Researcher: How does a binder cover a largely greasy helical surface while accommodating the polar side chains set into it? That is the problem posed by this site on a winged helix-turn-helix domain-containing protein from Candidatus Bathyarchaeota.

The target sequence is: MSLEDYAKSKLWPILVETVHALIMYTHHKTYTEEVILSEKPDVKPNELAAQLGIPLGEALVILHELEKQVK

The starting minibinder, 87 residues long, is: SNAEEKMRKILMKEVQKLLKELDGLIAAAEKEVAEAEEDTPAIIIKKRNIKLVKRLKKQLKKIVSQNPSVDTLEFIIIILKTRARLL

Predicted starting complex, target first:
Amino acid sequence: MSLEDYAKSKLWPILVETVHALIMYTHHKTYTEEVILSEKPDVKPNELAAQLGIPLGEALVILHELEKQVK
Amino acid sequence: SNAEEKMRKILMKEVQKLLKELDGLIAAAEKEVAEAEEDTPAIIIKKRNIKLVKRLKKQLKKIVSQNPSVDTLEFIIIILKTRARLL
């Protein structure tokens, strides 16, 4: 399933609630935005998860949120 | 197809294994809370996370009982593995 497919699922809000409760989520999101996406704008969720040592679900939420942020 | 049904059965077994593992994590967290002499900030957070994990587990068990697709089971596994990090 693609990131867009995950985000359309009825399960997506459940995953988001879980991820937002993780202590390090805000730090991981900031680091992804400021460092990882600057170096690799096309990083995949599984690659982000491996690089940060975080669950795939956290990576999915972080990348979806950064993709959807209004600037 | 027969391959898709075999995959669904494999994923269902993994979901049941993860749910059982989650039960163990919940029990350990509940024991820690029960043994605490006061509600420190850490204990308050753990109590909140226990409630969150239990509510999620109930929601996921309902979906699992509805004979979900391979894609849905894969997503449930992702969620369960992420939830384990809360406890």
């Amino acid at each position: 399933m693609s990131l867009e497919d995950y985000a359309k699922s009825k399960l997506w809000p459940i995953l988001v609630e879980t991820v937002h409760a993780l202590i390090m989520y805000t730090h991981h999101k900031t680091y992804t935005e400021e460092v990882i996406l600057s170096e690799k704008p096309d990083v995949k969720p599984n690659e982000l998860a491996a690089q940060l040592g975080i669950p795939l679900g956290e990576a999915l939420v972080i990348l979806h949120e950064l993709e959807k942020q209004v600037k | 197809s027969n391959a898709e049904e075999k995959m669904r059965k494999i994923l269902m077994k993994e979901v049941q294994k993860l749910l059982k593992e989650l039960d163990g994590l919940i029990a350990a967290a509940e024991k820690e809370v029960a043994e605490a002499e006061e509600d420190t900030p850490a204990i308050i957070i753990k109590k909140r996370n226990i409630k969150l994990v239990k509510r999620l587990k109930k929601q996921l068990k309902k979906i699992v009982s509805q004979n979900p697709s391979v894609d849905t089971l894969e997503f449930i596994i992702i969620i369960l593995k992420t939830r384990a990090r809360l406890l």

Modeller: All structures and binding changes here are computed predictions, not experimental results. Binder helix 3 lies along the target's Y6, L11, L15, T18 and L22. Helix 2 meets target I14 and E17, with binder R55 forming a salt bridge to that glutamate.

Researcher: Binder F75, on helix 3, rests against target Y6, S9, L11, W12 and L15. What does F75->V do?

Modeller: Computed binding holds level, so the starting design stays. Valine touches target M1, Y6 and L11, while binder I76 and I78 pick up target L11 and L15, perhaps compensating for the ring.

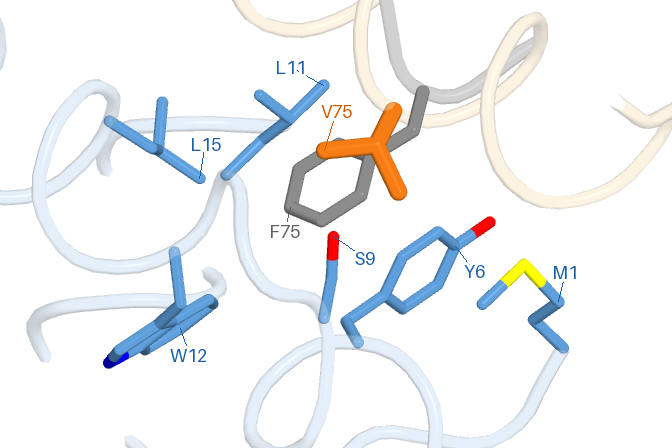
F75->V, with the old side chain gray, the new one orange, and target M1, Y6, S9, L11, W12 and L15 blue. Only one of the repeated predictions is pictured each time, with dashes for its possible hydrogen bonds; only those that persist from model to model count as bonds in the text.

Researcher: What about Q59->V, D71->M and I79->Y? Q59, on helix 2, has no steady partner. On helix 3, D71 touches target M1, and I79 meets L11, I14 and L15.

Modeller: This is a far poorer predicted binder. V59 stays unengaged, M71 keeps M1, and Y79 trades target L11 for T18. Tyrosine may be too bulky here, though its effect is not isolated.

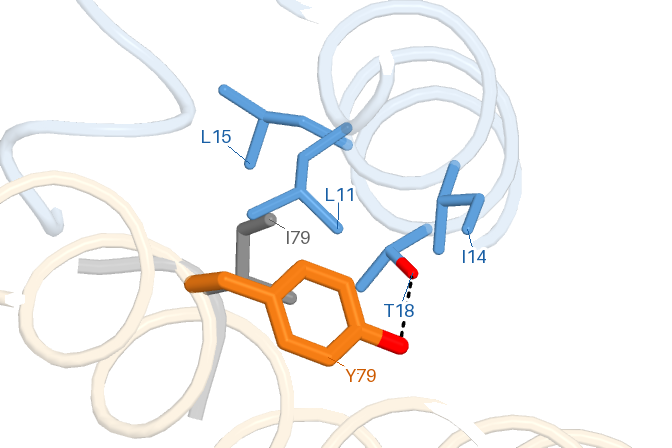
I79->Y beside target L11, I14, L15 and T18.

Researcher: Further along helix 3, T82 contacts target L15, T18 and P55, and L86 covers A21 and L22. How do T82->Y and L86->W fare with F75->M?

Modeller: Computed binding goes down sharply. The binder cannot be placed with confidence, so crowding by the two new rings is only a guess.

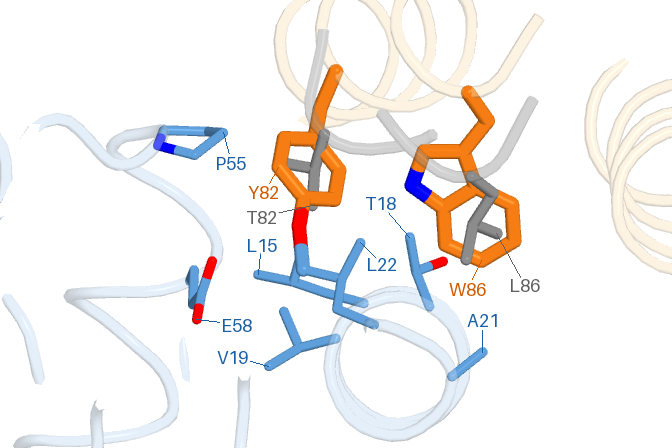
T82->Y and L86->W with target L15, T18, A21, L22 and P55.

Researcher: Take L52->I, I78->L and L86->T. L52, on helix 2, leans on target E17, and I78, on helix 3, meets the target's Y6, L56 and L60.

Modeller: By the model, this variant is much less likely to bind. I52 only grazes E17, L78 exchanges target L60 for G57, and T86 keeps A21 and L22. Packing may loosen in several places at once.

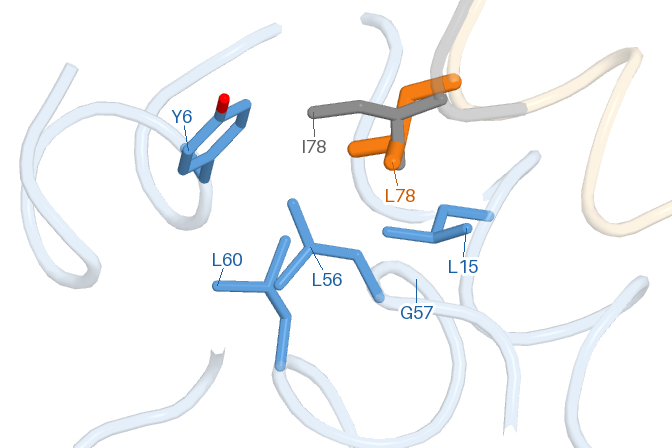
I78->L among target Y6, L15, L56, G57 and L60.

Researcher: And I63->V, F75->L and R85->K? I63, on helix 2, brushes target L11, while R85, on helix 3, lies against P55.

Modeller: Predicted binding is about the same. V63 and K85 keep those contacts, L75 retains target Y6 and L11, and binder R83 loses its hydrogen bond to target T18. Neither that bond nor the ring seems essential.

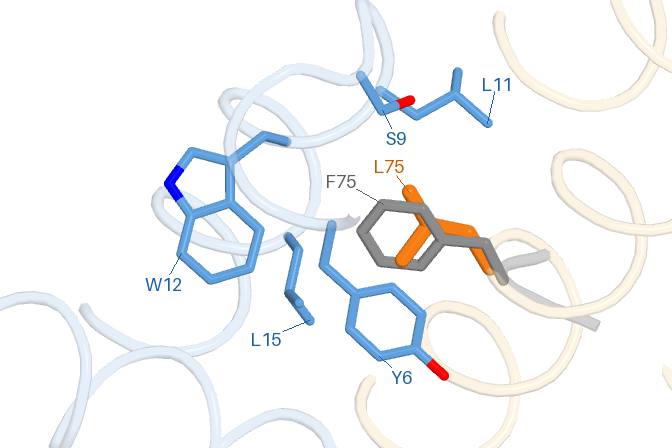
F75->L facing target Y6, S9, L11, W12 and L15.

Researcher: Binder T72, on helix 3, just reaches target L11. What comes of T72->Y with Q59->M and L86->T?

Modeller: Computed binding goes down. M59 gains target I14 and Y72 settles on L11, but T86 loses A21 and binder L52 leaves E17. The added contacts may not repay the loss of leucine's nonpolar reach.

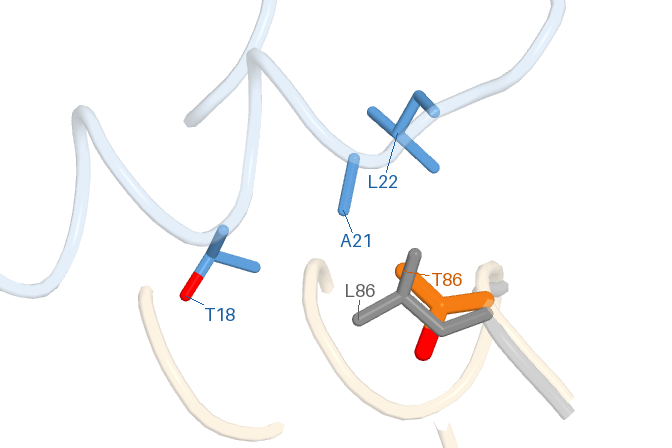
L86->T near target T18, A21 and L22.

Researcher: What does R85->M do alone, next to target P55?

Modeller: It leaves computed binding essentially unchanged. Methionine also lies against the proline, suggesting that this contact needs no positive charge.

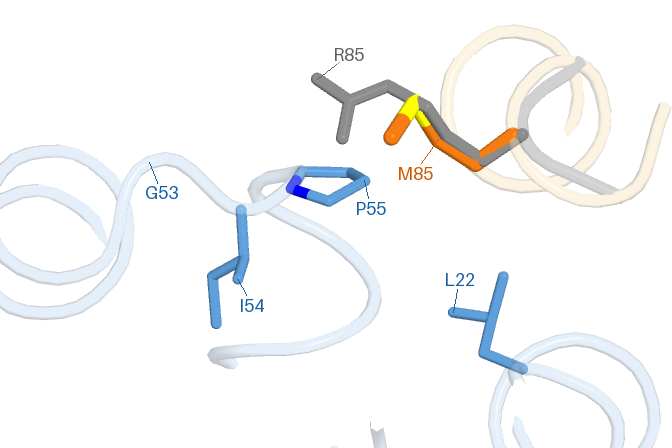
R85->M with target L22, G53, I54 and P55.

Researcher: Consider I63->T and F75->S, both by target L11, with L86->I by A21 and L22.

Modeller: The result is a much poorer predicted binder. T63 and S75 only skim the target, I86 trades L22 for T18, and binder T82 loses P55. Small, polar serine probably leaves the patch around target Y6 and L11 poorly covered, though the other substitutions may contribute.

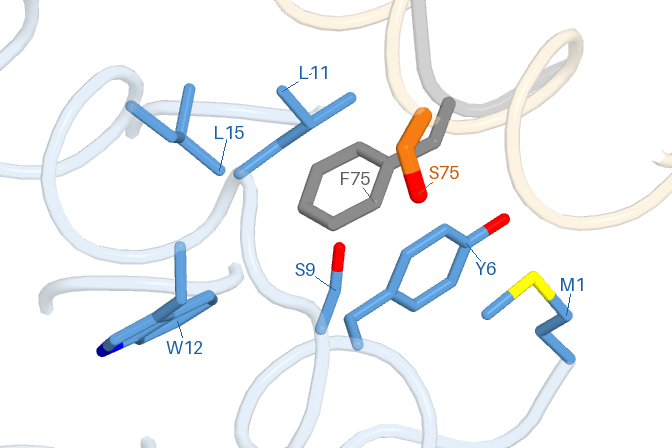
F75->S opposite target M1, Y6, S9, L11, W12 and L15.

Researcher: At those same two patches, what about T72->L, F75->Y and L86->F?

Modeller: The model makes this variant less likely to bind. L72 meets target L11, F86 keeps A21 and L22, and Y75 adds hydrogen bonds to the Y6 and W12 backbone. Binder I78 loses target L60, but the contacts do not clearly explain the decline.

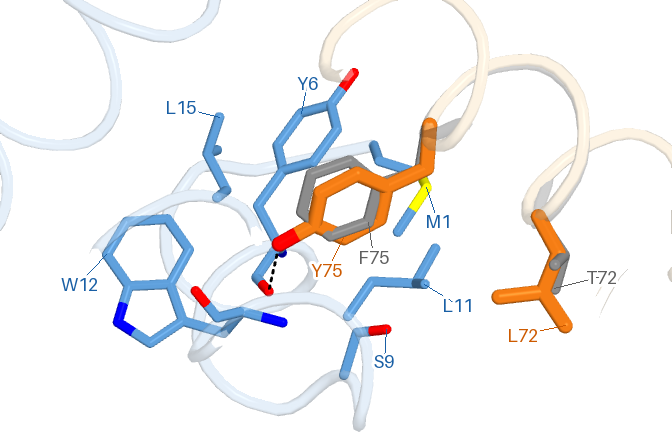
F75->Y and T72->L with target Y6, S9, L11 and W12.

Researcher: Binder L60, on helix 2, lightly touches target L11. How does L60->I do with T82->F and R85->Y, both beside target P55?

Modeller: Computed binding falls. I60 has no steady contact, Y85 keeps P55, and F82 spreads onto target V19, L22, G57 and E58. Meanwhile binder I78 loses target L56 and L60, so the added bulk may lever the helix away there.

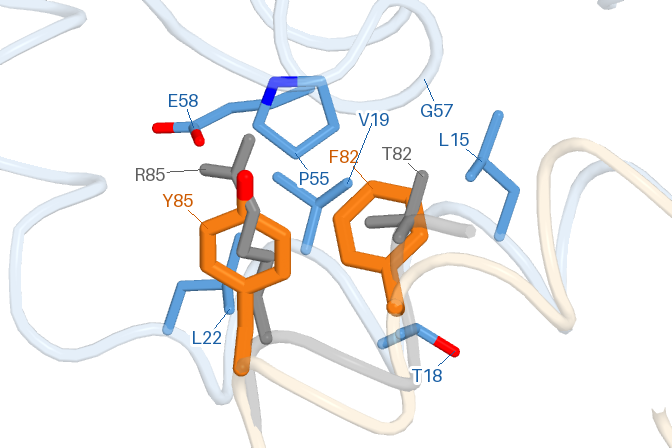
T82->F and R85->Y with target V19, L22, P55, G57 and E58.

Researcher: The binder's own L56, on helix 2, sits against target I14. What happens with L56->N?

Modeller: Computed binding goes up, and this becomes the best design so far. N56 still touches I14. Binder R48 gains target A21 and binder L86 gains T18, while binder I79 loses I14. An amide may suit the neighbourhood of target E17 and T18, though it makes no hydrogen bond to them in this variant.

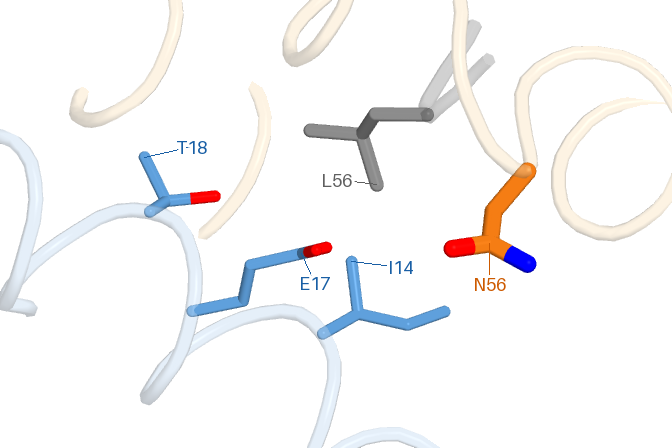
L56->N beside target I14, E17 and T18.

Researcher: With N56 carried forward, what does F75->V do, where the ring spans target Y6, S9, L11, W12 and L15?

Modeller: The variant is about as likely to bind, by the model, so F75 stays. Valine gives up W12 and L15, but binder I76, I78 and I79 gain target L11, I14 or L15 contacts, again suggesting compensation.

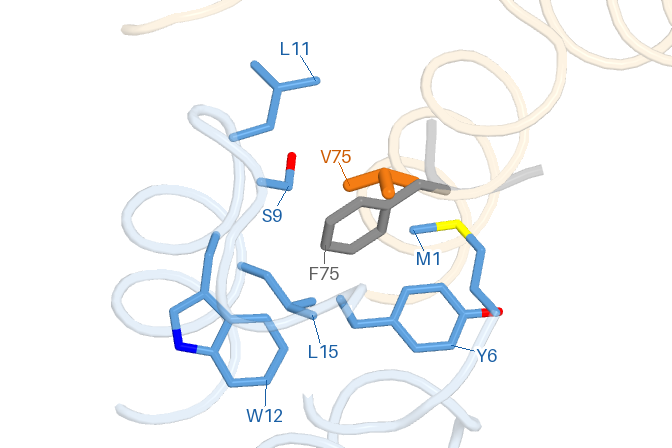
F75->V among target M1, Y6, S9, L11, W12 and L15.

Researcher: And F75->W at that patch, with I63->Q near target L11 and R85->K? R85 now both touches target P55 and hydrogen-bonds to the G53 backbone.

Modeller: Computed binding drops steeply. W75 adds target M1, Q63 grazes K10 and L11, K85 lacks the backbone bond, and binder I78 loses Y6. The larger ring may displace its neighbour, but the three effects cannot be separated.

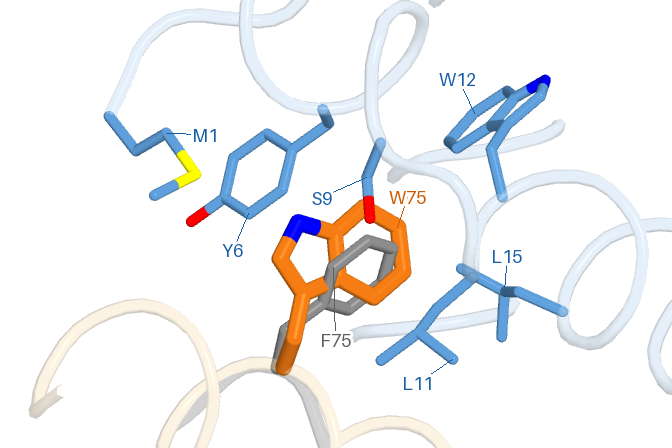
F75->W facing target M1, Y6, S9, L11, W12 and L15.

Researcher: What about L52->I, T82->V and R83->M? L52 touches target E17, T82 meets L15, T18 and P55, and R83 hydrogen-bonds to T18.

Modeller: This is a better predicted binder, and all three join N56 in the best design so far. I52 keeps E17, and M83 lies against T18 without the bond. V82 leaves L15 but adds target V19, L22 and G57, and N56 now hydrogen-bonds to E17. Swapping threonine's hydroxyl for a methyl plausibly suits that greasy patch, though credit belongs to the set.

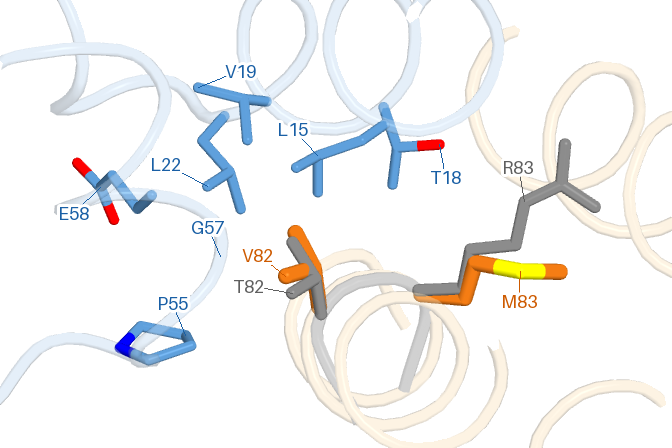
T82->V and R83->M with target T18, V19, L22, P55 and G57.

Researcher: From there, take I78->V, M83->S and L86->H. I78 contacts target Y6, L56 and L60, M83 touches T18, and L86 covers T18, A21 and L22.

Modeller: Binding becomes less likely, by the model. V78 keeps only Y6, and S83 hardly reaches T18. Binder H86 and N56 both gain hydrogen bonds to T18, which apparently cannot offset the lost packing.

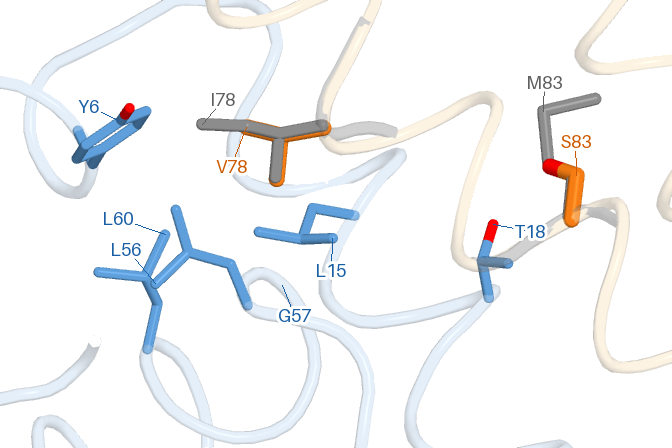
I78->V and M83->S with target Y6, T18, L56 and L60.

Researcher: F75 still spans the patch around target L11 and W12. What does F75->L do by itself?

Modeller: Computed binding scarcely moves, and F75 is kept. Leucine touches just target Y6 and L11, while binder I78 gains L15 and binder I79 gains I14, perhaps making up the difference.

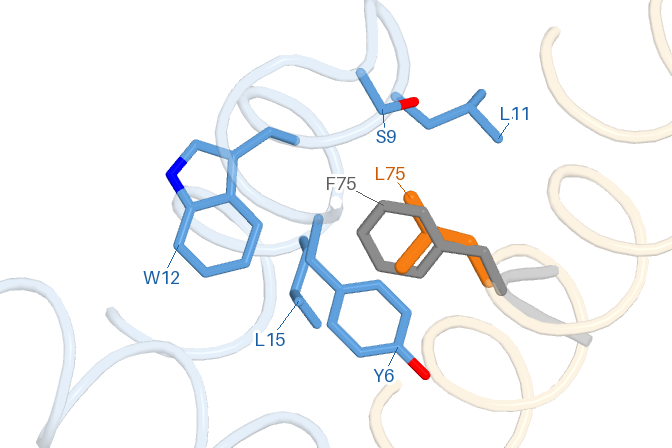
F75->L beside target Y6, S9, L11, W12 and L15.

Researcher: Binder I63 now rests on target K10 and L11. What about I63->L?

Modeller: It is an equivalent predicted binder, so I63 remains. Leucine keeps only L11, and binder I79 regains target I14. The K10 contact appears dispensable.

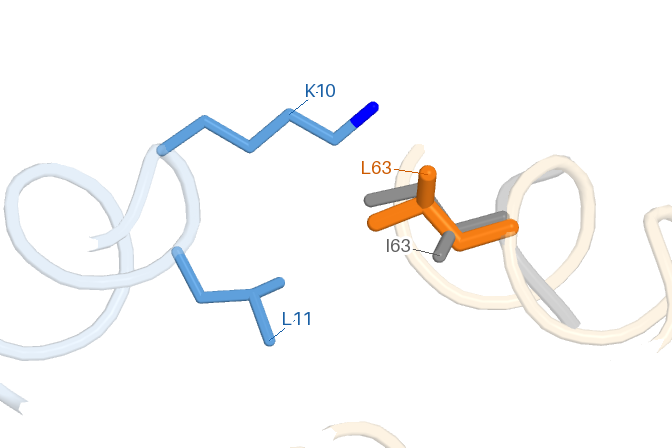
I63->L next to target K10 and L11.

Researcher: Which design comes out best overall?

Modeller: The one carrying L52->I, L56->N, T82->V and R83->M. It is a far better predicted binder than the start, with a confidently modelled interface.

Its sequence is: SNAEEKMRKILMKEVQKLLKELDGLIAAAEKEVAEAEEDTPAIIIKKRNIKIVKRNKKQLKKIVSQNPSVDTLEFIIIILKVMARLL

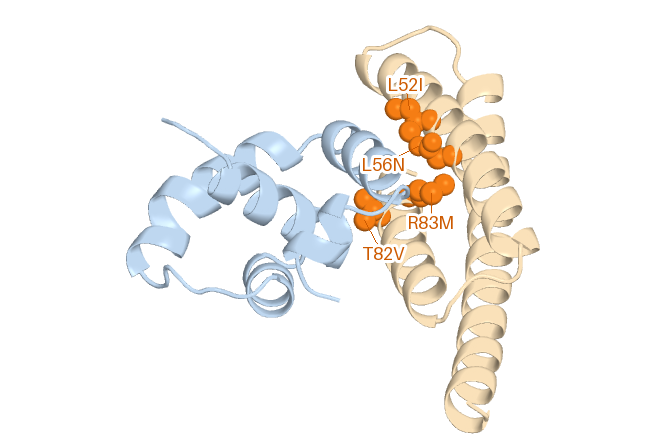
The whole final complex, with the target pale blue, the binder pale orange and the side chains that differ from the start as orange spheres.

Researcher: So what does this target want from a binder?

Modeller: The predictions favor a nonpolar face on helix 3: I78 against target Y6, L56 and L60, I79 against L11 and L15, and V82, M83 and L86 around T18 and L22. Binder position 75 accepts phenylalanine, leucine or valine, position 63 isoleucine or leucine, and position 85 needs no charge.

On helix 2, they favor polar partners for target E17, with R55 providing the salt bridge and N56 a hydrogen bond. Only N56 raises computed binding as a single substitution; I52, V82 and M83 are supported as a group.

They lean against aromatic rings at binder positions 79 and 82, against serine, tyrosine or tryptophan at 75, and against replacing I78 or L86, although all of those warnings come from combined substitutions. Overall, the predictions favor moderately sized hydrophobic side chains that fit together over extra contacts gained through bulk.